# Reading a minibinder's interface with a thioesterase domain

The target, from a thioesterase domain-containing protein of Saitoella complicata: MSDSSPKSSDADKIAYLTSILTSPLMSSGHQKHLLRTLKAVSVDDDWNIVLEMEVDDELCNPMGNLHGGAMALIVDVCTSFSGMGRGIGIAVSRNLSVSYLRPAPSGCKIQIETEVVSISKRMTLYRCTIRDAETKKIIAIGEHDKAILGGSHKL

The starting binder, 64 residues long: MKKKITDEQRVEIVQIMIEASLEYIEEYERRVKESGSNPAEIALEAFDEMMEKFPEKVKELLNR

Predicted structure:
């Protein structure tokens, strides 16, 4: 069966693409690096996801710890994968908040845990926890609120 | 869908999402660099192509 859902308007697509291609969180080079480093570990029936990555110098601040902007990018990108699993087509961030609780030094492995909190017709809400993979201590907690612009698919 | 997707299949689907996202950014950047054309039009074309490919990759995975 083809993807027969009505296509999102070009305006909606442009709004979405503008938001991700001109994101103030990190450069496109940092986004590519994050994507090359992430590995999916587990996904449950509700599309709550655990990912892992090793922190390297590319994403660190001058003190040698994972940059706050990179943590925000991690929250943004990883919770959006949960949305895609739930069938969300195009959505843009309305609110993205991160509480930074512990440093994550270069070389440490982190786990990124997403939770789908709520999905309605127009809105999605996710939580995200970044932990040290070895000690399980929480590094950061995030919340991500996205507005659905259009499009959907069933997996 | 009549058959329930396994946890392992969902992990593989997330890997496909990661790969598709990376491929999209790389293709967009390559096309913008090669062309003097409107970046918004290039972004839209590359996005539409990726959105056509992604469901096909997922269907191939689920049909194994």

The binder's first helix lay across target strand residues Ala40 to Val43 and Trp47, continuing past Phe81, Met84, Leu35 and Lys32. Its second helix met the target around Lys13 and Leu17, and reached Leu155 at the chain's end. Every structure and outcome here reflects a prediction model's view of the interface, not a laboratory measurement. Each mutant was built on, and compared with, the working design, meaning the best one up to that point.

## 1. V58M

V58M was a predicted regression from the working design. Valine, in the binder's second helix, had rested against target Leu155, whereas methionine only grazed it. The compact, branched side chain probably fitted there better than a long, flexible one.

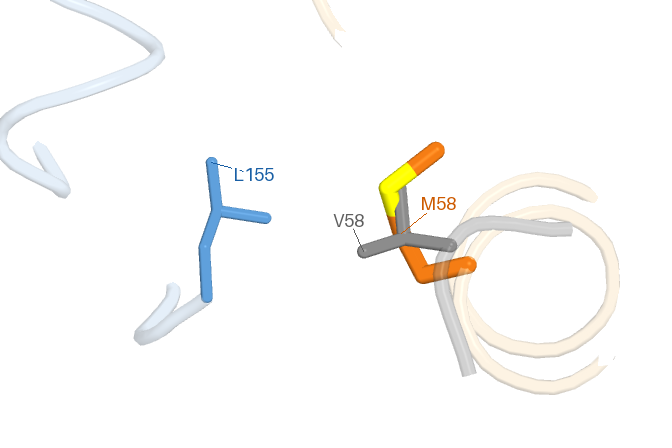
V58M beside target Leu155, with the old side chain in gray, the new one in orange and target residues in blue. Here and below, any dashes link polar atoms that lie close in one sampled model; only those that persist from model to model count as bonds in the text.

## 2. Y28K

Adding Y28K was expected to weaken binding. Lysine still touched target Leu21, as tyrosine had, but a thin, charged chain plausibly covers a leucine less well than a ring does. Farther away, binder Arg10 lost its hydrogen bond to the backbone of target Asp44.

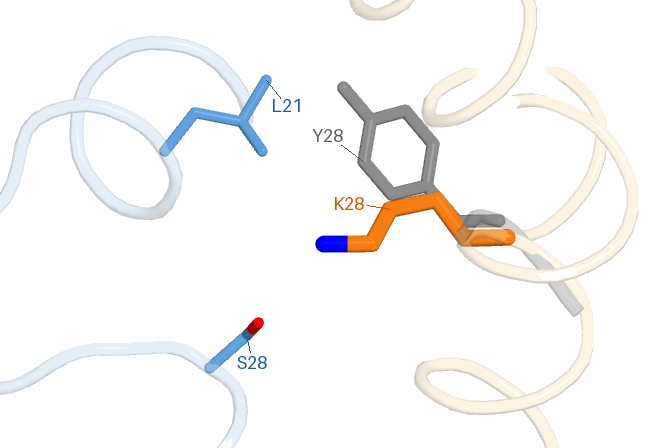
Y28K with target Leu21 and Ser28.

## 3. I5V, V14W, Y24F and Y28I

With I5V, V14W, Y24F and Y28I, the binder appeared in the model to bind far less tightly. It could not be placed reliably on the target. Binder Val14 had nestled among target Ala40, Val43, Trp47 and Ile49, where tryptophan may be too large, though the other mutations could share the blame.

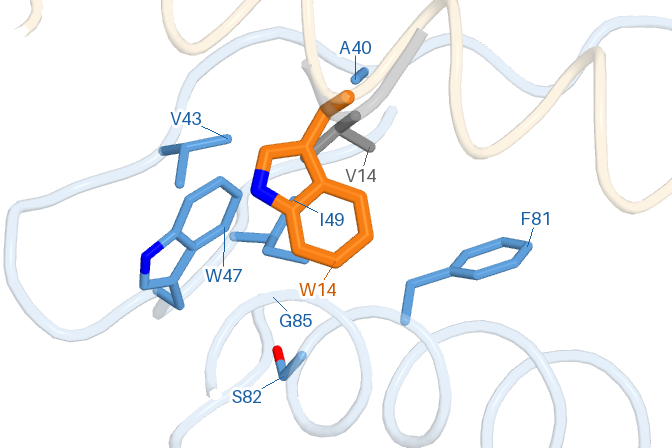
V14W among target Ala40, Val43, Trp47, Ile49 and Phe81.

## 4. V14W, S21V, I25W and A43F

V14W, S21V, I25W and A43F together were a large predicted regression, and the binder's position was uncertain. The recurrence of V14W strengthened the suspicion of crowding without isolating it. Binder Ile25, against target Lys32, and binder Ala43, near target Leu17 and Leu21, had also become bulky aromatics.

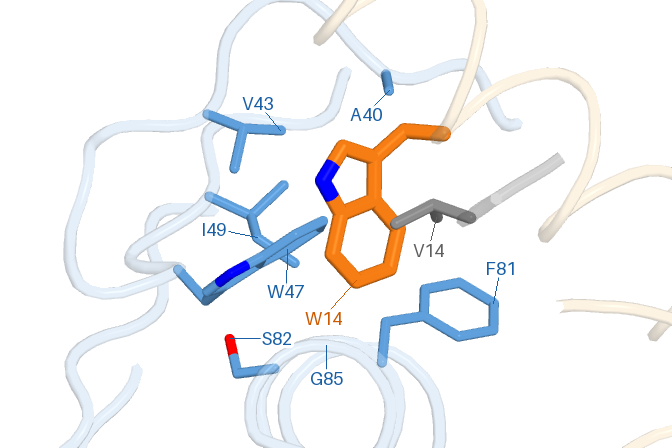
V14W with target Ala40, Val43, Trp47, Ile49 and Gly85.

## 5. R10M, E26R, Y28D and L44Y

Introducing R10M, E26R, Y28D and L44Y was expected to make binding much weaker. Binder Met10 kept contact with target Val43 and Trp47 but lacked arginine's salt bridge to Asp45 and hydrogen bond to the Asp44 backbone. E26R replaced a salt bridge to target Arg36 with neighbouring positive charges.

Binder Asp28 lost hold of target Leu21, and binder Tyr44 met target Ile90 instead of Asp10 and Lys13. Any of these changes could have contributed.

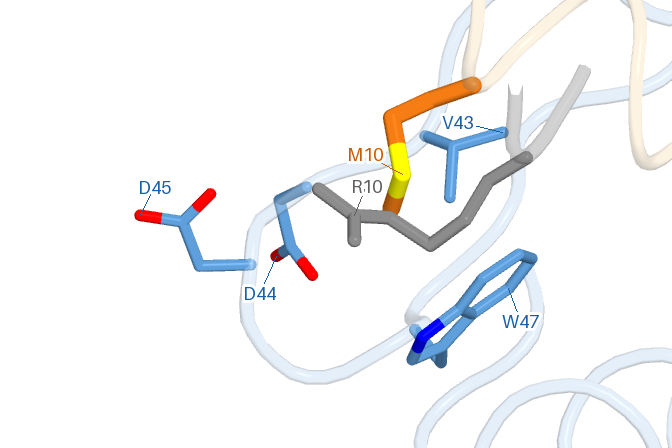
R10M with target Val43, Asp44, Asp45 and Trp47.

## 6. L22Q

With L22Q, the modelled binder held the target less tightly. Leucine had lain against target Lys32, Leu35 and Arg36. Glutamine stayed with Leu35 and hydrogen-bonded to its backbone but left the other two, and the binder's salt bridges to target Arg36 and Lys13 disappeared. The new hydrogen bond apparently did not repay those losses.

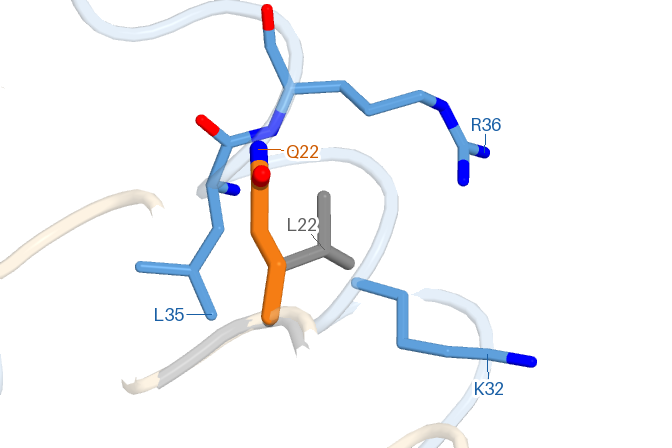
L22Q with target Lys32, Leu35 and Arg36.

## 7. F54A

F54A marked a predicted step down from the working design. Phenylalanine, in the binder's second helix, had only brushed target Met84 and Leu155, and alanine kept hold of neither. Such light contacts hardly explain the result, although the ring may also have braced the binder's own helices.

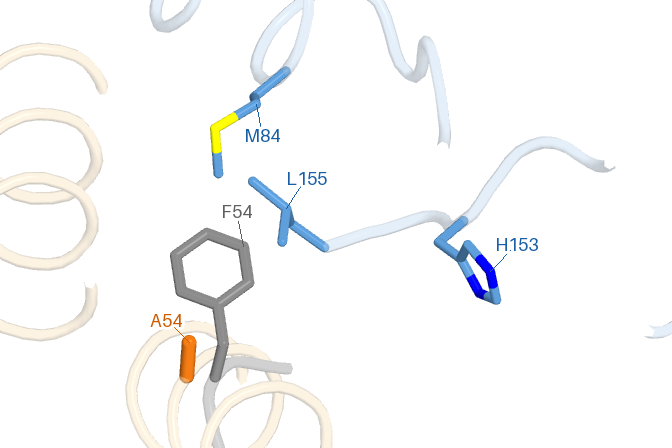
F54A with target Met84, His153 and Leu155.

## 8. I5S

Adding I5S was predicted to loosen binding. Isoleucine, in the binder's opening loop, had made glancing contact with target Leu155, which serine did not maintain. Binder Arg10 also lost its hydrogen bond to target Asp44, and binder Val11 left target Val43, suggesting that the loop influenced how the first helix sat.

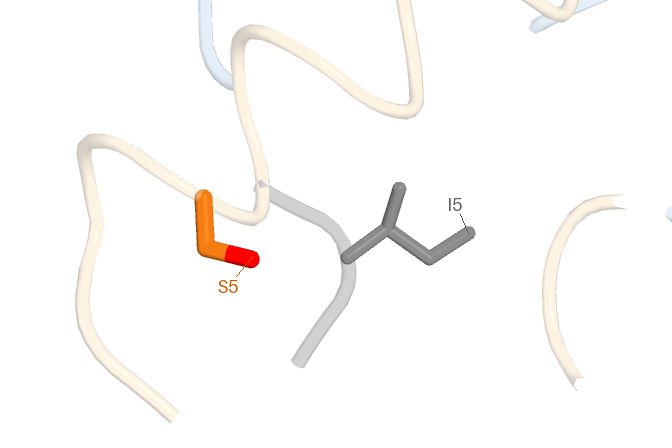
I5S with the old binder laid onto the new pose and no target residue near enough to draw.

## 9. R10Y, M17E, F47L and D48Y

With R10Y, M17E, F47L and D48Y, predicted binding was far weaker, and no dependable bound arrangement emerged. The mutations removed the charges that had paired with target Asp45 and Lys13, and took away the ring beside target Tyr16 and Leu17. M17E also put a carboxylate where methionine had met target Phe81 and Met84, a potentially costly burial of charge. Their separate effects remained unknown.

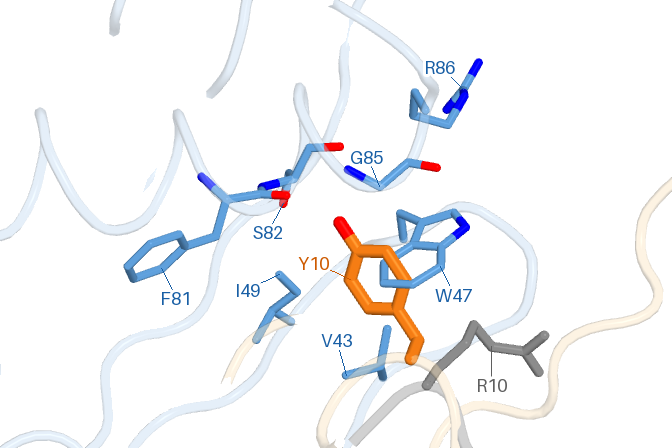
R10Y, laid onto the earlier design's pose, with target Val43, Trp47, Ile49 and Arg86.

## 10. L44Q

L44Q registered as a predicted regression. Leucine, in the binder's second helix, had leaned on target Asp10 and Lys13, while glutamine touched Leu17 instead. Charged residues have nonpolar carbons too, and leucine probably suited that surface better than a polar amide.

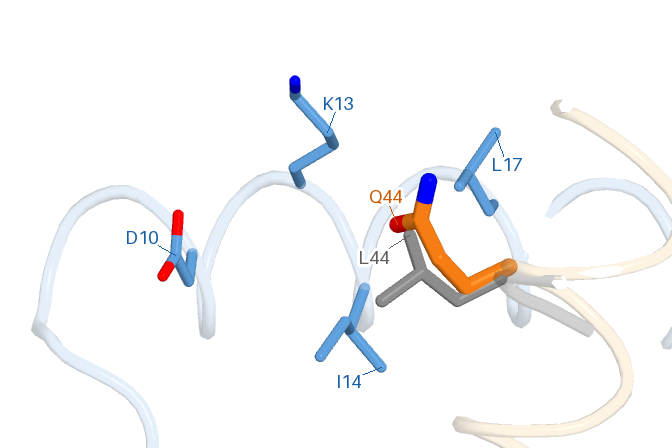
L44Q with target Asp10, Lys13, Ile14 and Leu17.

## 11. V11Y

Adding V11Y was expected to weaken binding greatly. Valine had sat along the target strand from Ala40 to Val43, but tyrosine met only Ala40 and Val41. Because this mutation came alone, it gave clearer evidence that a large ring fits poorly where the helix approaches the strand.

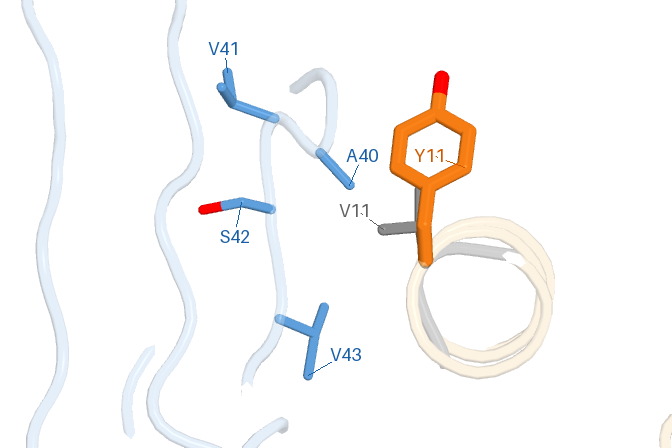
V11Y with target Ala40, Val41, Ser42 and Val43.

## 12. S21R

With S21R, the binder was predicted to grip the target more tightly. Serine, midway along the first helix, had reached only target Leu35. Arginine extended to Ile20, Val77 and Phe81 as well, and hydrogen-bonded to Gln31. Its long stem probably filled unused nonpolar space while its tip found a polar partner. This mutant became the working design.

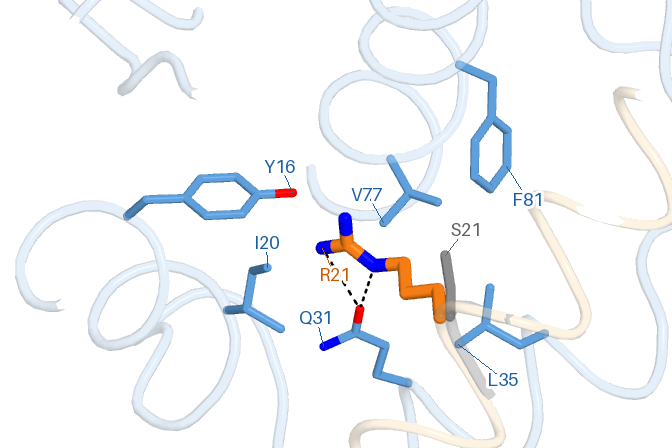
S21R with target Ile20, Gln31, Leu35, Val77 and Phe81.

## 13. L22W

L22W was a steep predicted regression from the new working design. Tryptophan touched target Lys32, Leu35 and Arg36, just as leucine had, but its neighbours shifted. Binder Ile18 left target Leu35, binder Ile25 left target Ile20, and binder Glu26 switched its salt bridge from target Arg36 to Lys32. Together with L22Q, this suggested that the position needs both nonpolar character and moderate size.

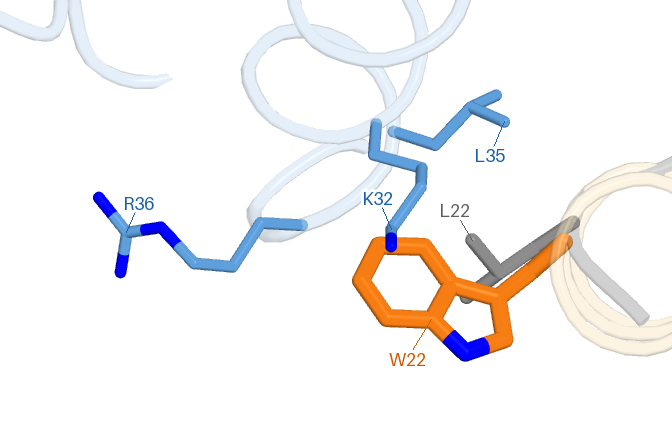
L22W with target Lys32, Leu35 and Arg36.

## 14. R10E, L22K, E29L and A43F

Adding R10E, L22K, E29L and A43F was predicted to make binding much weaker, and the model found no convincing placement. R10E put a negative charge near target Asp45, and L22K a positive one near target Lys32 and Arg36. E29L removed the group that had bonded to target Ser28 and Lys32. Repulsion was a plausible cause, but so was crowding from A43F.

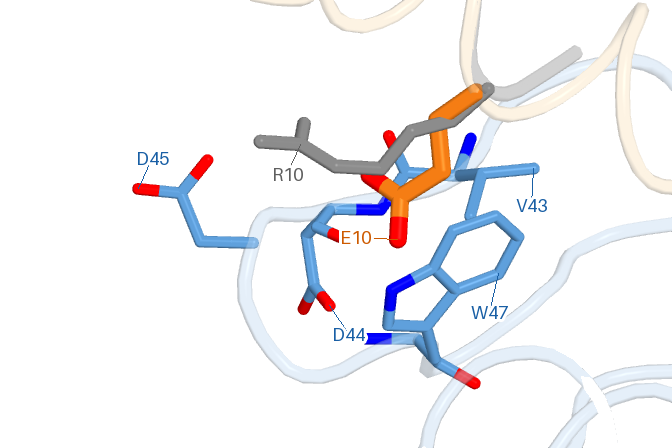
R10E, laid onto the earlier design's pose, with target Val43, Asp44, Asp45 and Trp47.

## 15. D7R

With D7R, the modelled binder bound about as tightly as before. The mutation removed a negative charge near target Asp45, but arginine formed no salt bridge and merely skimmed target Val43. Relieving that apparent repulsion brought no clear benefit, so the working design stayed unchanged.

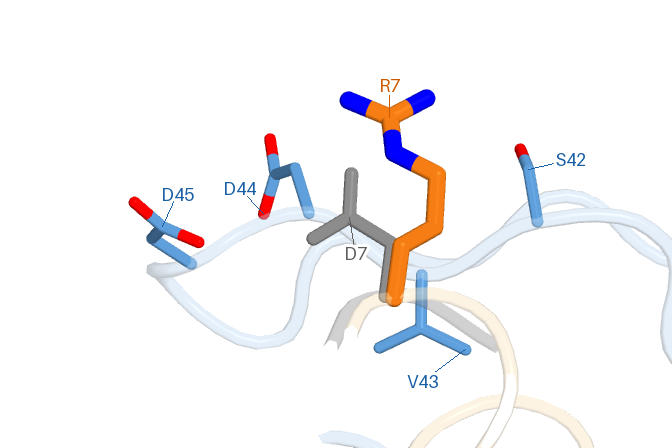
D7R with target Ser42, Val43, Asp44 and Asp45.

## 16. I5P, D7R, E26L and P55W

I5P, D7R, E26L and P55W together were a predicted improvement, and this mutant became the working design. Binder Pro5 and Trp55 both engaged target Leu155, with Trp55 also meeting His153, where the old residues had no lasting contacts. Binder Arg7 lay against target Asp44, and binder Leu26 traded glutamate's salt bridge to target Arg36 for contact with Lys32. Binder Met51 and Phe54 settled against target Met84.

Better coverage of the target's tail may have helped, but no mutation could take the credit alone. Only D7R had been tried singly, with little effect.

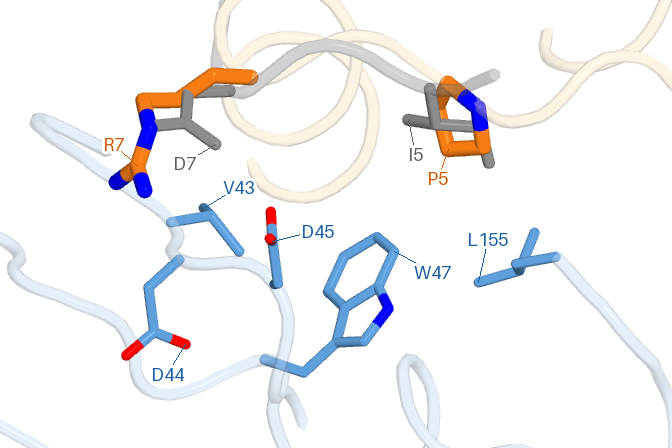
D7R and I5P with target Val43, Asp44, Asp45, Trp47 and Leu155.

## 17. K2N, R10K, M17I and Y24F

Adding K2N, R10K, M17I and Y24F was expected to leave binding about the same. Binder Lys10 lacked arginine's salt bridge but hydrogen-bonded to the backbone of target Asp44 and Asp45. Binder Ile17 retained target Phe81 and Met84, while binder Phe24 kept target Leu17 and Leu21 and added Ile20. Binder position 2 stayed out of the interface. These conservative mutations seemed tolerable as a set but were not carried forward.

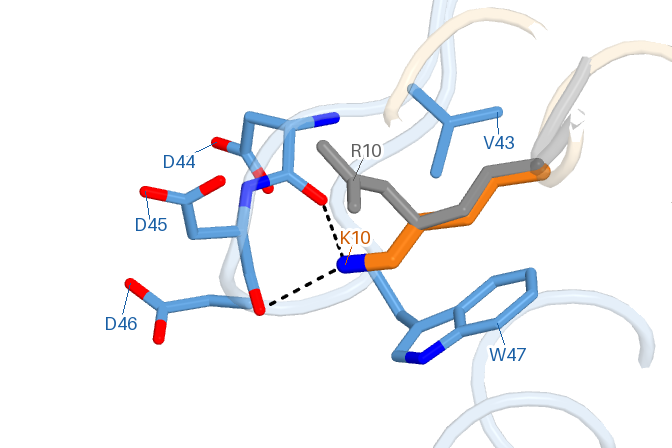
R10K with target Val43, Asp44, Asp45 and Trp47.

## What this target wants

The best design was mutant 16, which carried I5P, D7R, S21R, E26L and P55W. It was predicted to bind better than the starting design, with a confidently modelled interface.

Its sequence: MKKKPTREQRVEIVQIMIEARLEYILEYERRVKESGSNPAEIALEAFDEMMEKFWEKVKELLNR

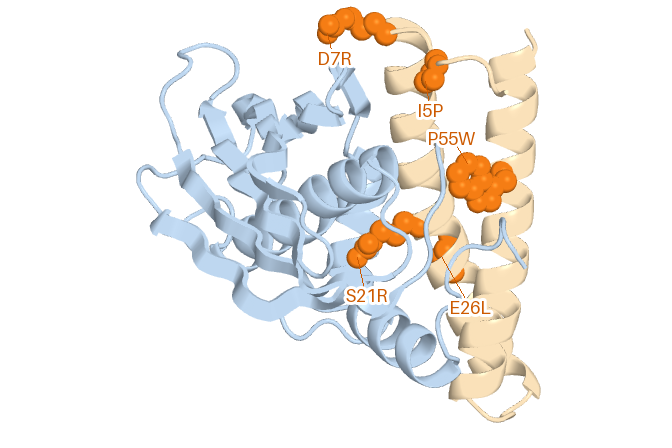
The whole final complex, with the target in pale blue, the binder in pale orange and side chains that differ from the start as orange spheres.

The predictions favored a first helix whose side chains matched the available room. That meant valine at binder position 11 against the target strand, probably also at 14, and leucine at 22 beside target Leu35. At binder position 21 they favored arginine, long enough to span a nonpolar patch and bond to target Gln31.

Binder position 10 appeared to suit a positive hydrogen-bond donor near target Asp44 and Asp45. Nonpolar residues at binder positions 17 and 18 covered target Phe81, while binder Glu29 and Asp48 paired with target Lys32 and Lys13, though none of these was tested alone. Binder Tyr28, Leu44, Phe54 and Val58 each fared better than the single replacement tried on its own. Pro5 and Trp55 at the target's tail were favored only as part of a combination.

The predictions argued against large rings at binder positions 11 and 22, and against the polar replacements tried at 5, 22, 28 and 44. Less certainly, they disfavored tryptophan at 14, phenylalanine at 43, and charges facing target residues of the same sign at 10, 22 and 26.